# An antibody Fv against ClpS: a review of the interface

The target was ClpS from Actinomycetota, the adapter protein of the ATP-dependent Clp protease: MLERKTDEAIDKPWVTVVWDDPVNLMSYVTFVLRKLFGYSTDKAKELMMQVHTEGKAVVSTGDRDKVEGDVRKLHAAGLWATMQRDS

The starting binder was an antibody Fv: VH: EVQLVESGGGLVQPGGSLRLSCAASGYTITDRPLHWVRQAPGKGLEWVGMIVPLVDFTRFNPNFKDRFTISADTSKNTAYLQMNSLRAEDTAVYYCATEDVLLQSLDYWGQGTLVTVSS VL: DIQMTQSPSSLSASVGDRVTITCKSSQSLLNKKNGLNALAWYQQKPGKAPKLLIYWASSLQSGVPSRFSGSGSGTDFTLTISSLQPEDFATYYCQQSWSMRWTFGQGTKVEIK

The two are predicted to dock like this:
């Protein structure tokens, strides 16, 4: 089966991806993730390290409207972010 | 349609204080970082600092950190530059500008407001 | 601080001339992970606010005439005006956004003969 279309597939979660960039300090990225998404310090540092070492990290999931809002908040905080469908 | 209008400039004595405003329209100030840049008469551009209003984060050129503060009032869609202990060398046109984060550049600028510090 | 040095400090040219302005940074502005250089060019006409011309060293901002182009990578960057027009007399600034403390070049004044 290559693909199956359902109501859940139409609503399949989107993901918010934060990308590494040269401008922002690792401590600032950690701060923004905690402030915007309520992550613990340990989780925010884990995601920040993933951005630094792997070039990107998924920082949130949700429907299209939620993830669009998350991307806008990250842009407003000066971070590089995109949205993608999770699959 | 993004517009920024600076105000609050004028003549002030050395050691005085002045508060500049940057009133934004056509967007909500929590949507973008906002910067202050100044230009002394006949001189080049000098970055003063910036605010990320969404998370209340600021960065300053170290030359100004102890004397200047940047704030925002989201209910008025306005950013502020508070300048204290003013000196003659602070005489300049002060601009506010928005950052387009995807461009990492200042895409919209206000017209500037003149601050003159003299006896 | 990342120091930005422009050359020349001023120049005079005729309408139709090709004009080249250089900008040198004290540190590389190249992000090796995405290949982008954190450098912008601005135009400022007398009595006006600066206007963004070029971002990422070579990308043309919307509404900017195609006679403007940017090139370079790392520490050495160039703004070119392929055929100078009367409305292009202005001062041009490069600016780095590599660090959290942004800095501008000292400016290059272009005068039309």
């Amino acid at each position: 089966m290559l693909e199956r279309k359902t109501d859940e597939a139409i609503d399949k979660p989107w993901v918010t991806v934060v990308w590494d960039d040269p401008v922002n300090l690792m401590s600032y990225v950690t701060f923004v993730l905690r402030k915007l998404f309520g992550y613990s310090t340990d989780k925010a540092k884990e995601l920040m390290m993933q951005v630094h070492t792997e070039g990107k990290a998924v920082v949130s999931t949700g429907d299209r409207d939620k993830v669009e809002g998350d991307v806008r908040k990250l842009h407003a905080a000066g971070l590089w972010a995109t949205m993608q469908r999770d699959s | 349609e993004v517009q920024l209008v600076e105000s609050g400039g004028g003549l002030v004595q050395p050691g005085g204080s002045l508060r500049l405003s940057c009133a934004a329209s056509g967007y909500t100030i929590t949507d973008r970082p906002l910067h202050w840049v100044r230009q002394a008469p006949g001189k080049g551009l000098e970055w003063v600092g910036m605010i990320v209003p969404l998370v209340d984060f600021t960065r300053f050129n170290p030359n100004f950190k102890d004397r200047f503060t940047i704030s925002a009032d989201t209910s008025k869609n306005t950013a502020y530059l508070q300048m204290n202990s003013l000196r003659a060398e602070d005489t300049a046109v002060y601009y506010c500008a928005t950052e387009d984060v995807l461009l990492q550049s200042l895409d919209y600028w206000g017209q500037g407001t003149l601050v003159t510090v003299s006896s | 601080d990342i120091q930005m040095t422009q050359s020349p400090s001023s120049l005079s040219a005729s309408v139709g001339d090709r004009v080249t302005i250089t900008c040198k940074s004290s540190q590389s502005l190249l992000n090796k992970k995405n290949g982008l250089n954190a450098l912008a060019w601005y135009q400022q006409k007398p009595g006006k606010a600066p206007k963004l011309l070029i971002y990422w060293a070579s990308s043309l901002q919307s509404g900017v005439p195609s006679r403007f182009s940017g090139s370079g990578s790392g520490t050495d960057f160039t703004l070119t005006i392929s055929s100078l027009q009367p409305e292009d007399f202005a001062t041009y600034y490069c600016q780095q956004s590599w660090s959290m403390r942004w800095t501008f070049g000292q400016g290059t004044k272009v005068e039309i003969k």

## The site

Residues are numbered sequentially along each chain, not by an antibody scheme. All structures and binding effects here are computed estimates, which experiments would have to confirm.

The site combined helices with loops. In CDR-H2, VH V52, L54, V55 and F57 covered a helical surface made of target Y28, F31, K35, L36, K73, A76 and A77. CDR-H3 lay against target H75, G78 and W80, and VL N34, L36 and W56 also met that tryptophan. Among the other target loop residues, P22 lay against VL N31 and W98, L25 met VL M100, and D20 formed a salt bridge with VL K33.

Each design was made from, and compared with, the best one so far, called the parent sequence.

## Around target H75, P22 and Y28

The VH P33N variant was predicted to bind less avidly than the parent sequence. The proline had only grazed target H75, A76 and G78, and the variant could not be placed reliably on the target. Such light contact hardly explains the loss, but proline restricts the backbone and may have held CDR-H1 in shape. It was retained.

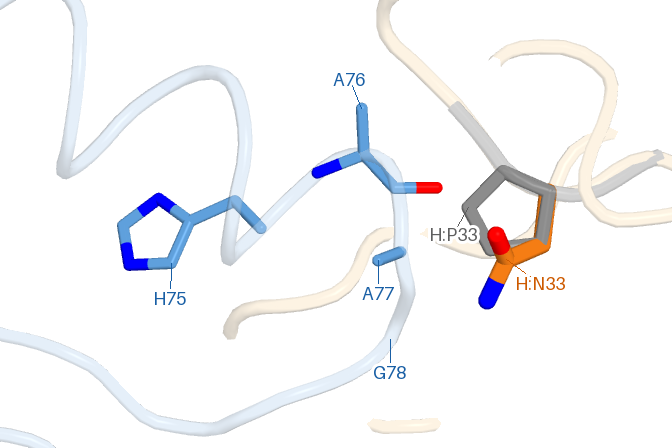
VH P33N overlaid on the parent pose, with the old side chain in gray, the new one in orange, and target H75, A76, A77 and G78 in blue. Throughout, dashed lines are the polar contacts of just the one model drawn; the text follows the consensus of the predictions, so the two can differ.

By the model's reckoning, the VL W98Y variant was a stronger binder, and it became the parent sequence. Both rings rested on target P22, a common pairing of aromatic and proline. The smaller tyrosine may have fitted CDR-L3 more easily, though the unchanged contact offered no explanation.

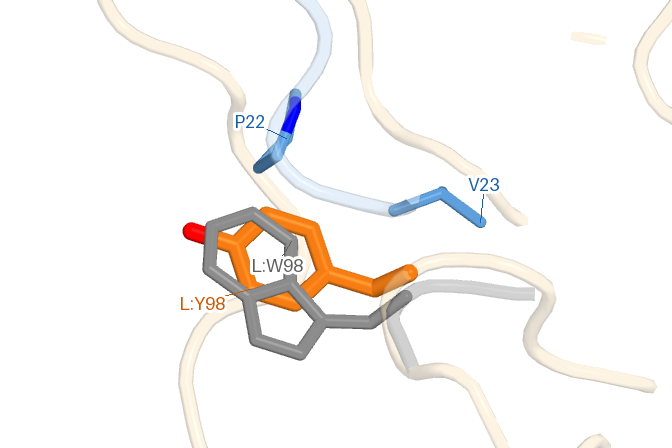
VL W98Y beside target P22 and V23.

Our model suggested that VH F57W had little effect on recognition of the target. Phenylalanine lay against target Y28 in this parent, while tryptophan reached target F31 as well. The wider reach brought no evident benefit, and phenylalanine stayed.

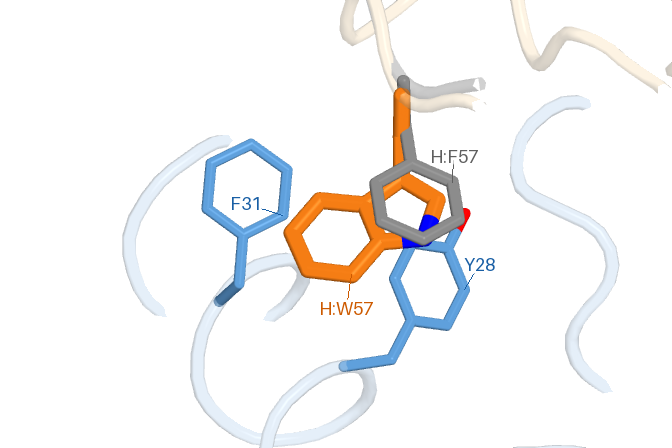
VH F57W with target Y28 and F31.

## CDR-H3 and the interface rim

Carrying VH L102Y, the Fv was probably a stronger binder, according to the prediction. Leucine had simply leaned on target H75. Tyrosine kept that contact, hydrogen-bonded to H75 and to the backbone of target A81, and lay against target W80. A ring tipped with a hydroxyl plausibly suited this mix of aromatic surface and polar groups.

Elsewhere, VH F57 met target F31, and hydrogen bonds formed from the VH V101 backbone to target W80 and from VL N31 to the target P22 backbone. Packing was lost between VL K33 and target D20, and between VL Y98 and target P22. The mutation was carried forward.

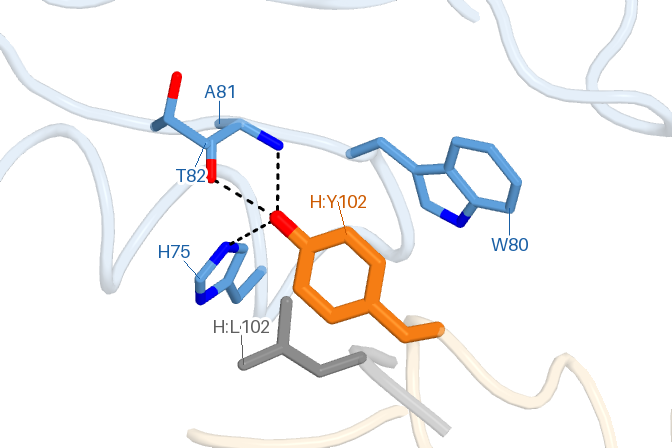
VH L102Y among target H75, W80, A81 and T82.

The VH Q104H variant was predicted to bind more avidly than the parent sequence and was adopted. Like glutamine, histidine hydrogen-bonded to target D21 and sat against target V23. The only addition was a contact between VL W56 and that valine, so the contacts at VH 104 itself did not explain the gain.

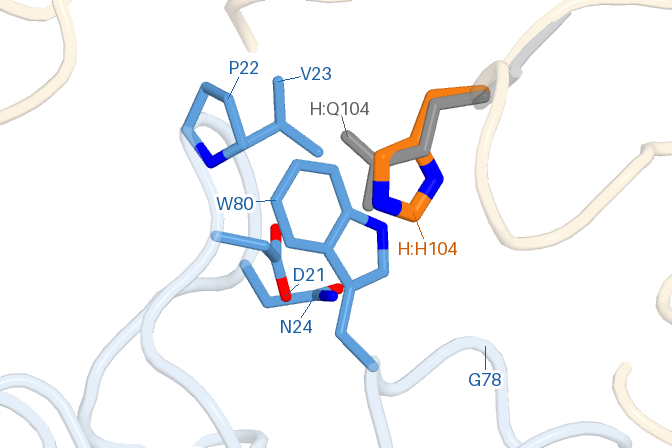
VH Q104H near target D21, V23 and W80.

In the model's estimate, VH T30S + VL S97A + VL S99G made a stronger binder, and all three were kept. Before and after, VH 30 only brushed target A76, VL 97 only brushed target V23, and VL 99 had no lasting contact. Smaller side chains may have let the loops settle, but no single mutation could be credited.

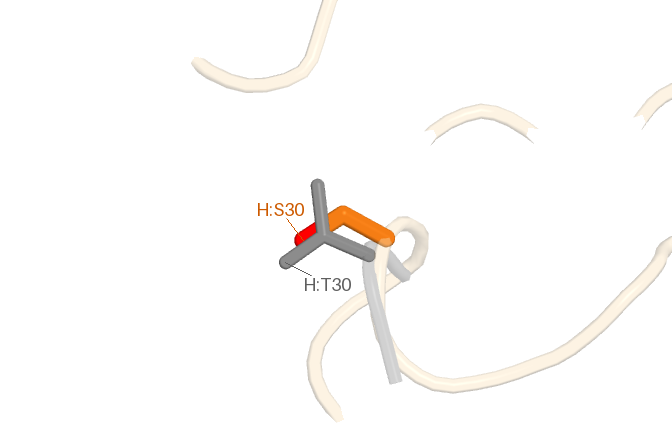
VH T30S, with no target residue near enough to draw.

The model suggested that VH H104R hindered recognition. Arginine turned the hydrogen bond to target D21 into a salt bridge, stayed on target V23 and bonded to the backbone of target G78, while VL N31 gained a hydrogen bond to the target P22 backbone. However, histidine's contact with target W80 disappeared, as did that of VL W56 with target V23. The lost packing, or the cost of burying a charge, may have outweighed the new polar bonds. Histidine remained.

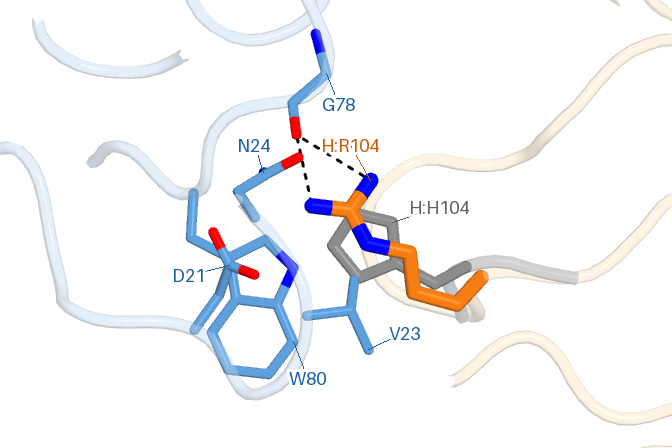
VH H104R with target D21, V23, G78 and W80.

With VL Q61A, the Fv was expected to bind much like the parent sequence. Neither side chain at this CDR-L2 position engaged the target consistently. A hydrogen bond appeared between VH H104 and target W80 without evident benefit, and the mutation was dropped.

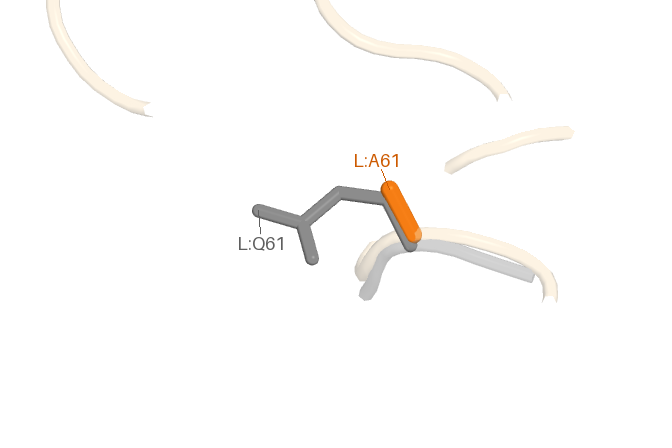
VL Q61A, with no target residue within drawing range.

## CDR-H2 and the other contact loops

The VH L54W + VH V55R + VL N34Y variant was predicted to bind far less avidly and was discarded. In the parent, VH L54 lay on target L36, K73 and A76, VH V55 lay on target F31, K35 and L36, and VL N34 skimmed target D21 and P22. No dependable pose emerged for the variant. Crowding in CDR-H2, or arginine's charge near target K35, could have contributed, but the three effects were not separated.

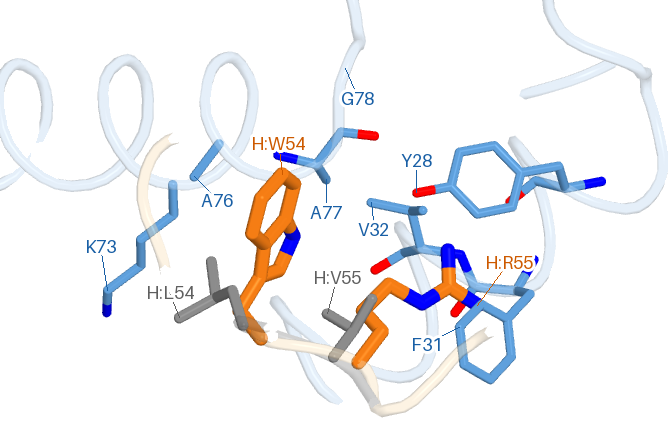
VH L54W and VH V55R overlaid on the parent pose, near target Y28, F31, K73 and A76.

By the model's reckoning, VH P33T + VH V55G + VH H104Y gave a much weaker binder. The design replaced the proline bordering target A76 and G78, removed the valine side chain from the helical patch, and put a larger ring where histidine had met target D21, V23 and W80. Its position on the target was too uncertain to read new contacts. Any of the three could have been costly, and none was kept.

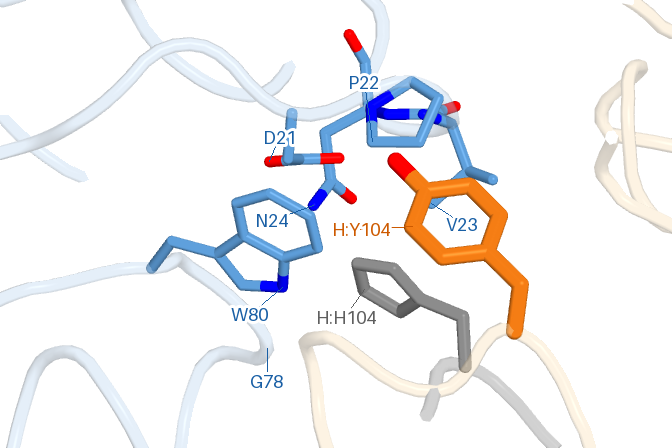
VH H104Y overlaid on the parent pose, near target D21, V23 and W80.

Our model suggested that VH V55E severely hindered recognition, so valine stayed. It had nestled against target F31, K35 and L36, whereas the glutamate variant had no trustworthy pose. A nearby lysine might seem to invite an acid, but much of its side chain is hydrocarbon. The likeliest reading was that this spot needed nonpolar packing, which also fitted the combined designs containing arginine or glycine here.

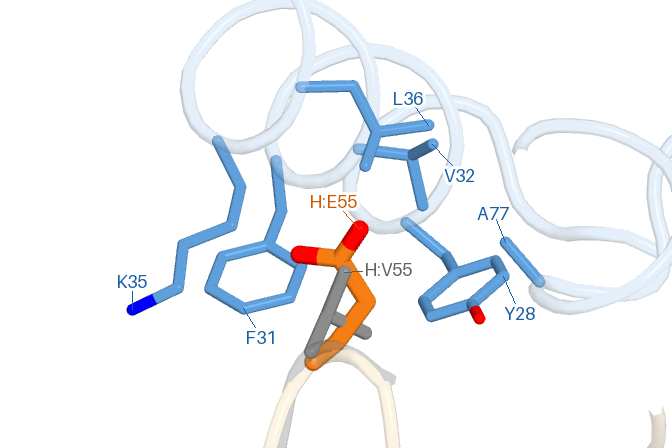
VH V55E overlaid on the parent pose, beside target F31, K35 and L36.

Carrying VH Y102H + VL N31F + VL L36Y, the Fv was modelled as a weaker binder and was set aside. VH H102 still touched target H75 but lacked tyrosine's hydrogen bonds and its contact with target W80. VL F31 extended its reach from target P22 to D20 and D21, while VL Y36 held target W80 but let go of P22. VL K33 also lost a hydrogen bond to target H52, and VL W56 left target V23. The losses at VH 102 were a plausible cause, though not an isolated one.

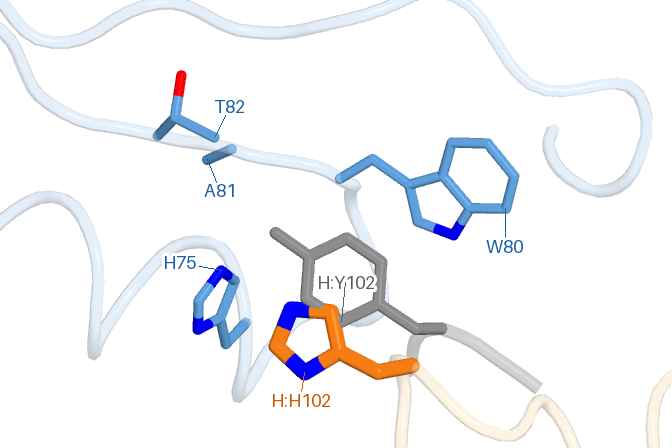
VH Y102H among target H75, W80, A81 and T82.

## The target V23 loop and the outlying positions

The VL L29F + VL A97N variant was predicted to bind more avidly and became the parent sequence. VL 29, in CDR-L1, had no persistent target contact with either side chain. VL N97 packed against target V23, which alanine had only grazed. The backbones of VL G99 and M100 now hydrogen-bonded to the backbone of that valine, and VL M100 also reached target N24. CDR-L3 appeared to have seated more closely, although this design alone could not show which mutation was responsible.

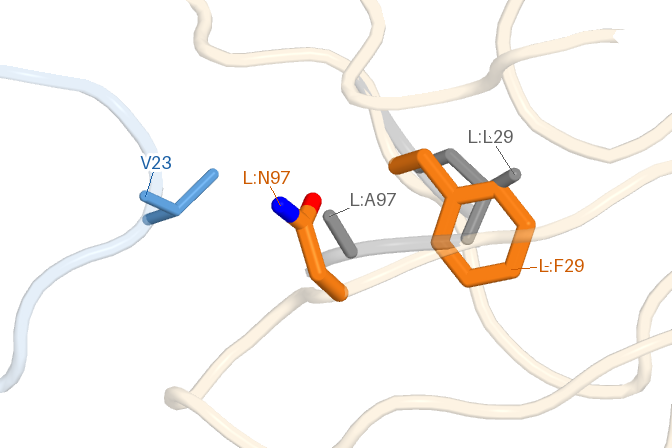
VL L29F and VL A97N with target V23.

As the model reckoned it, the VH D31N variant was about as good a binder as the parent sequence. Both side chains at this CDR-H1 position just skirted target H75 and A76, so the charge seemed to matter little. Aspartate was left in place.

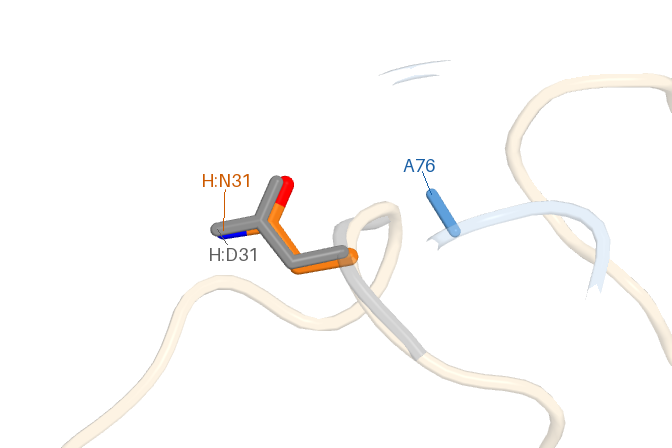
VH D31N near target A76.

The model suggested that VL N97A left recognition essentially unchanged. With VL F29 present, alanine also packed against target V23, and the CDR-L3 backbone bonds survived, although VL K33 lost a hydrogen bond to target H52. This reversion pointed to VL L29F as the main source of the earlier gain, perhaps through packing within VL. The parent kept asparagine.

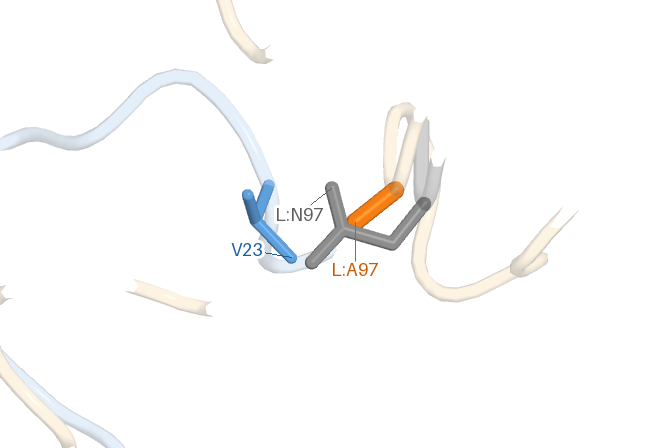
VL N97A beside target V23.

Carrying VL G35D, the Fv was predicted to be much the same binder as the parent sequence. Neither residue made a stable contact with the target, and CDR-L1 apparently tolerated the added charge. The mutation was not adopted.

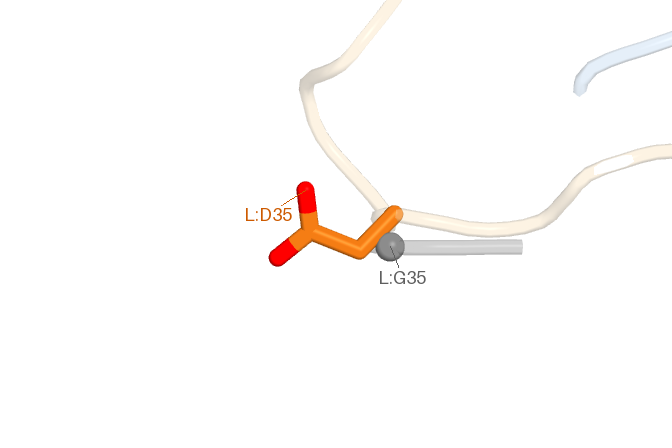
VL G35D, with no target residue close enough to show.

The VL S59R variant was expected to bind about as well as the parent sequence. Even the long arginine found no regular partner on the target from this part of CDR-L2, and serine stayed.

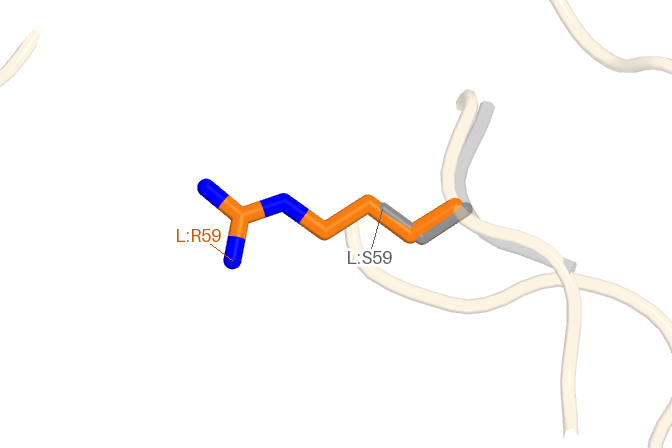
VL S59R, with the target too distant to draw.

By the model's reckoning, VH H104Q gave about as good a binder as the parent sequence, which kept histidine. Glutamine preserved the hydrogen bond to target D21 and the contacts with target V23 and W80, and it packed against D21 too, while VL W56 lost touch with V23. Histidine's earlier advantage therefore seemed to depend on the surrounding sequence, which had since changed.

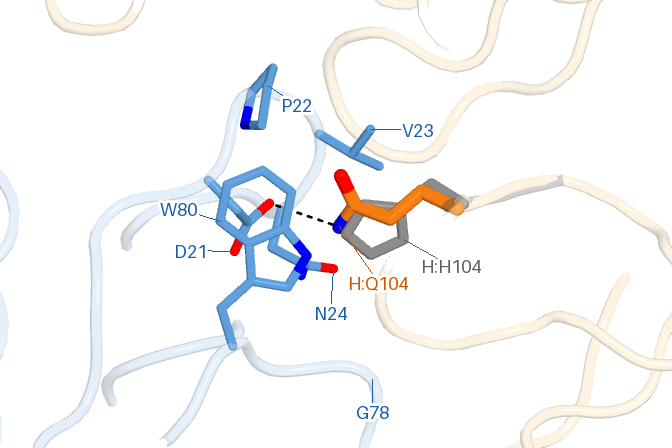
VH H104Q near target D21, V23 and W80.

## The whole interface

The best design overall was the one produced by VL L29F + VL A97N: VH: EVQLVESGGGLVQPGGSLRLSCAASGYTISDRPLHWVRQAPGKGLEWVGMIVPLVDFTRFNPNFKDRFTISADTSKNTAYLQMNSLRAEDTAVYYCATEDVYLHSLDYWGQGTLVTVSS VL: DIQMTQSPSSLSASVGDRVTITCKSSQSFLNKKNGLNALAWYQQKPGKAPKLLIYWASSLQSGVPSRFSGSGSGTDFTLTISSLQPEDFATYYCQQNYGMRWTFGQGTKVEIK

It differed from the start by T30S + L102Y + Q104H in VH and L29F + S97N + W98Y + S99G in VL. It was predicted to bind far better than the starting Fv, and its interface was modelled with confidence.

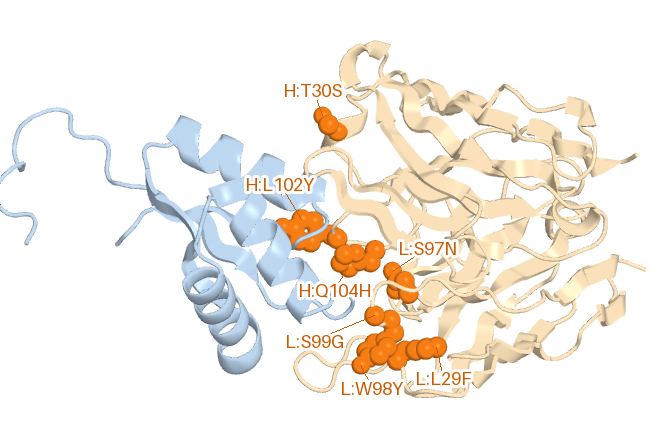
The final complex, with ClpS in pale blue, the Fv in pale orange, and side chains that differ from the start as orange spheres.

On the target's helical patch, the predictions favored a nonpolar CDR-H2, with VH V52, L54 and V55 and either phenylalanine or tryptophan at VH 57. In CDR-H3, beside the backbone bond from VH V101 to target W80, they favored tyrosine at VH 102, able both to pack and to hydrogen-bond around target H75, W80 and A81. VH 104 was best served by a moderately sized hydrogen-bonding partner for target D21, either histidine or, in the final background, glutamine.

In VL, the favored arrangement paired K33 with target D20, gathered N31, L36 and W56 around target P22 and W80, and laid the G99 and M100 backbone against target V23. Tyrosine was preferred to tryptophan at VL 98, alanine or asparagine served at VL 97, and phenylalanine at VL 29 appeared to help indirectly.

The mutations tried at VH 31 and at VL 35, 59 and 61 offered no predicted gain. The predictions argued against replacing VH P33, against arginine at VH 104 despite its salt bridge, and most strongly against giving up the nonpolar side chain at VH 55.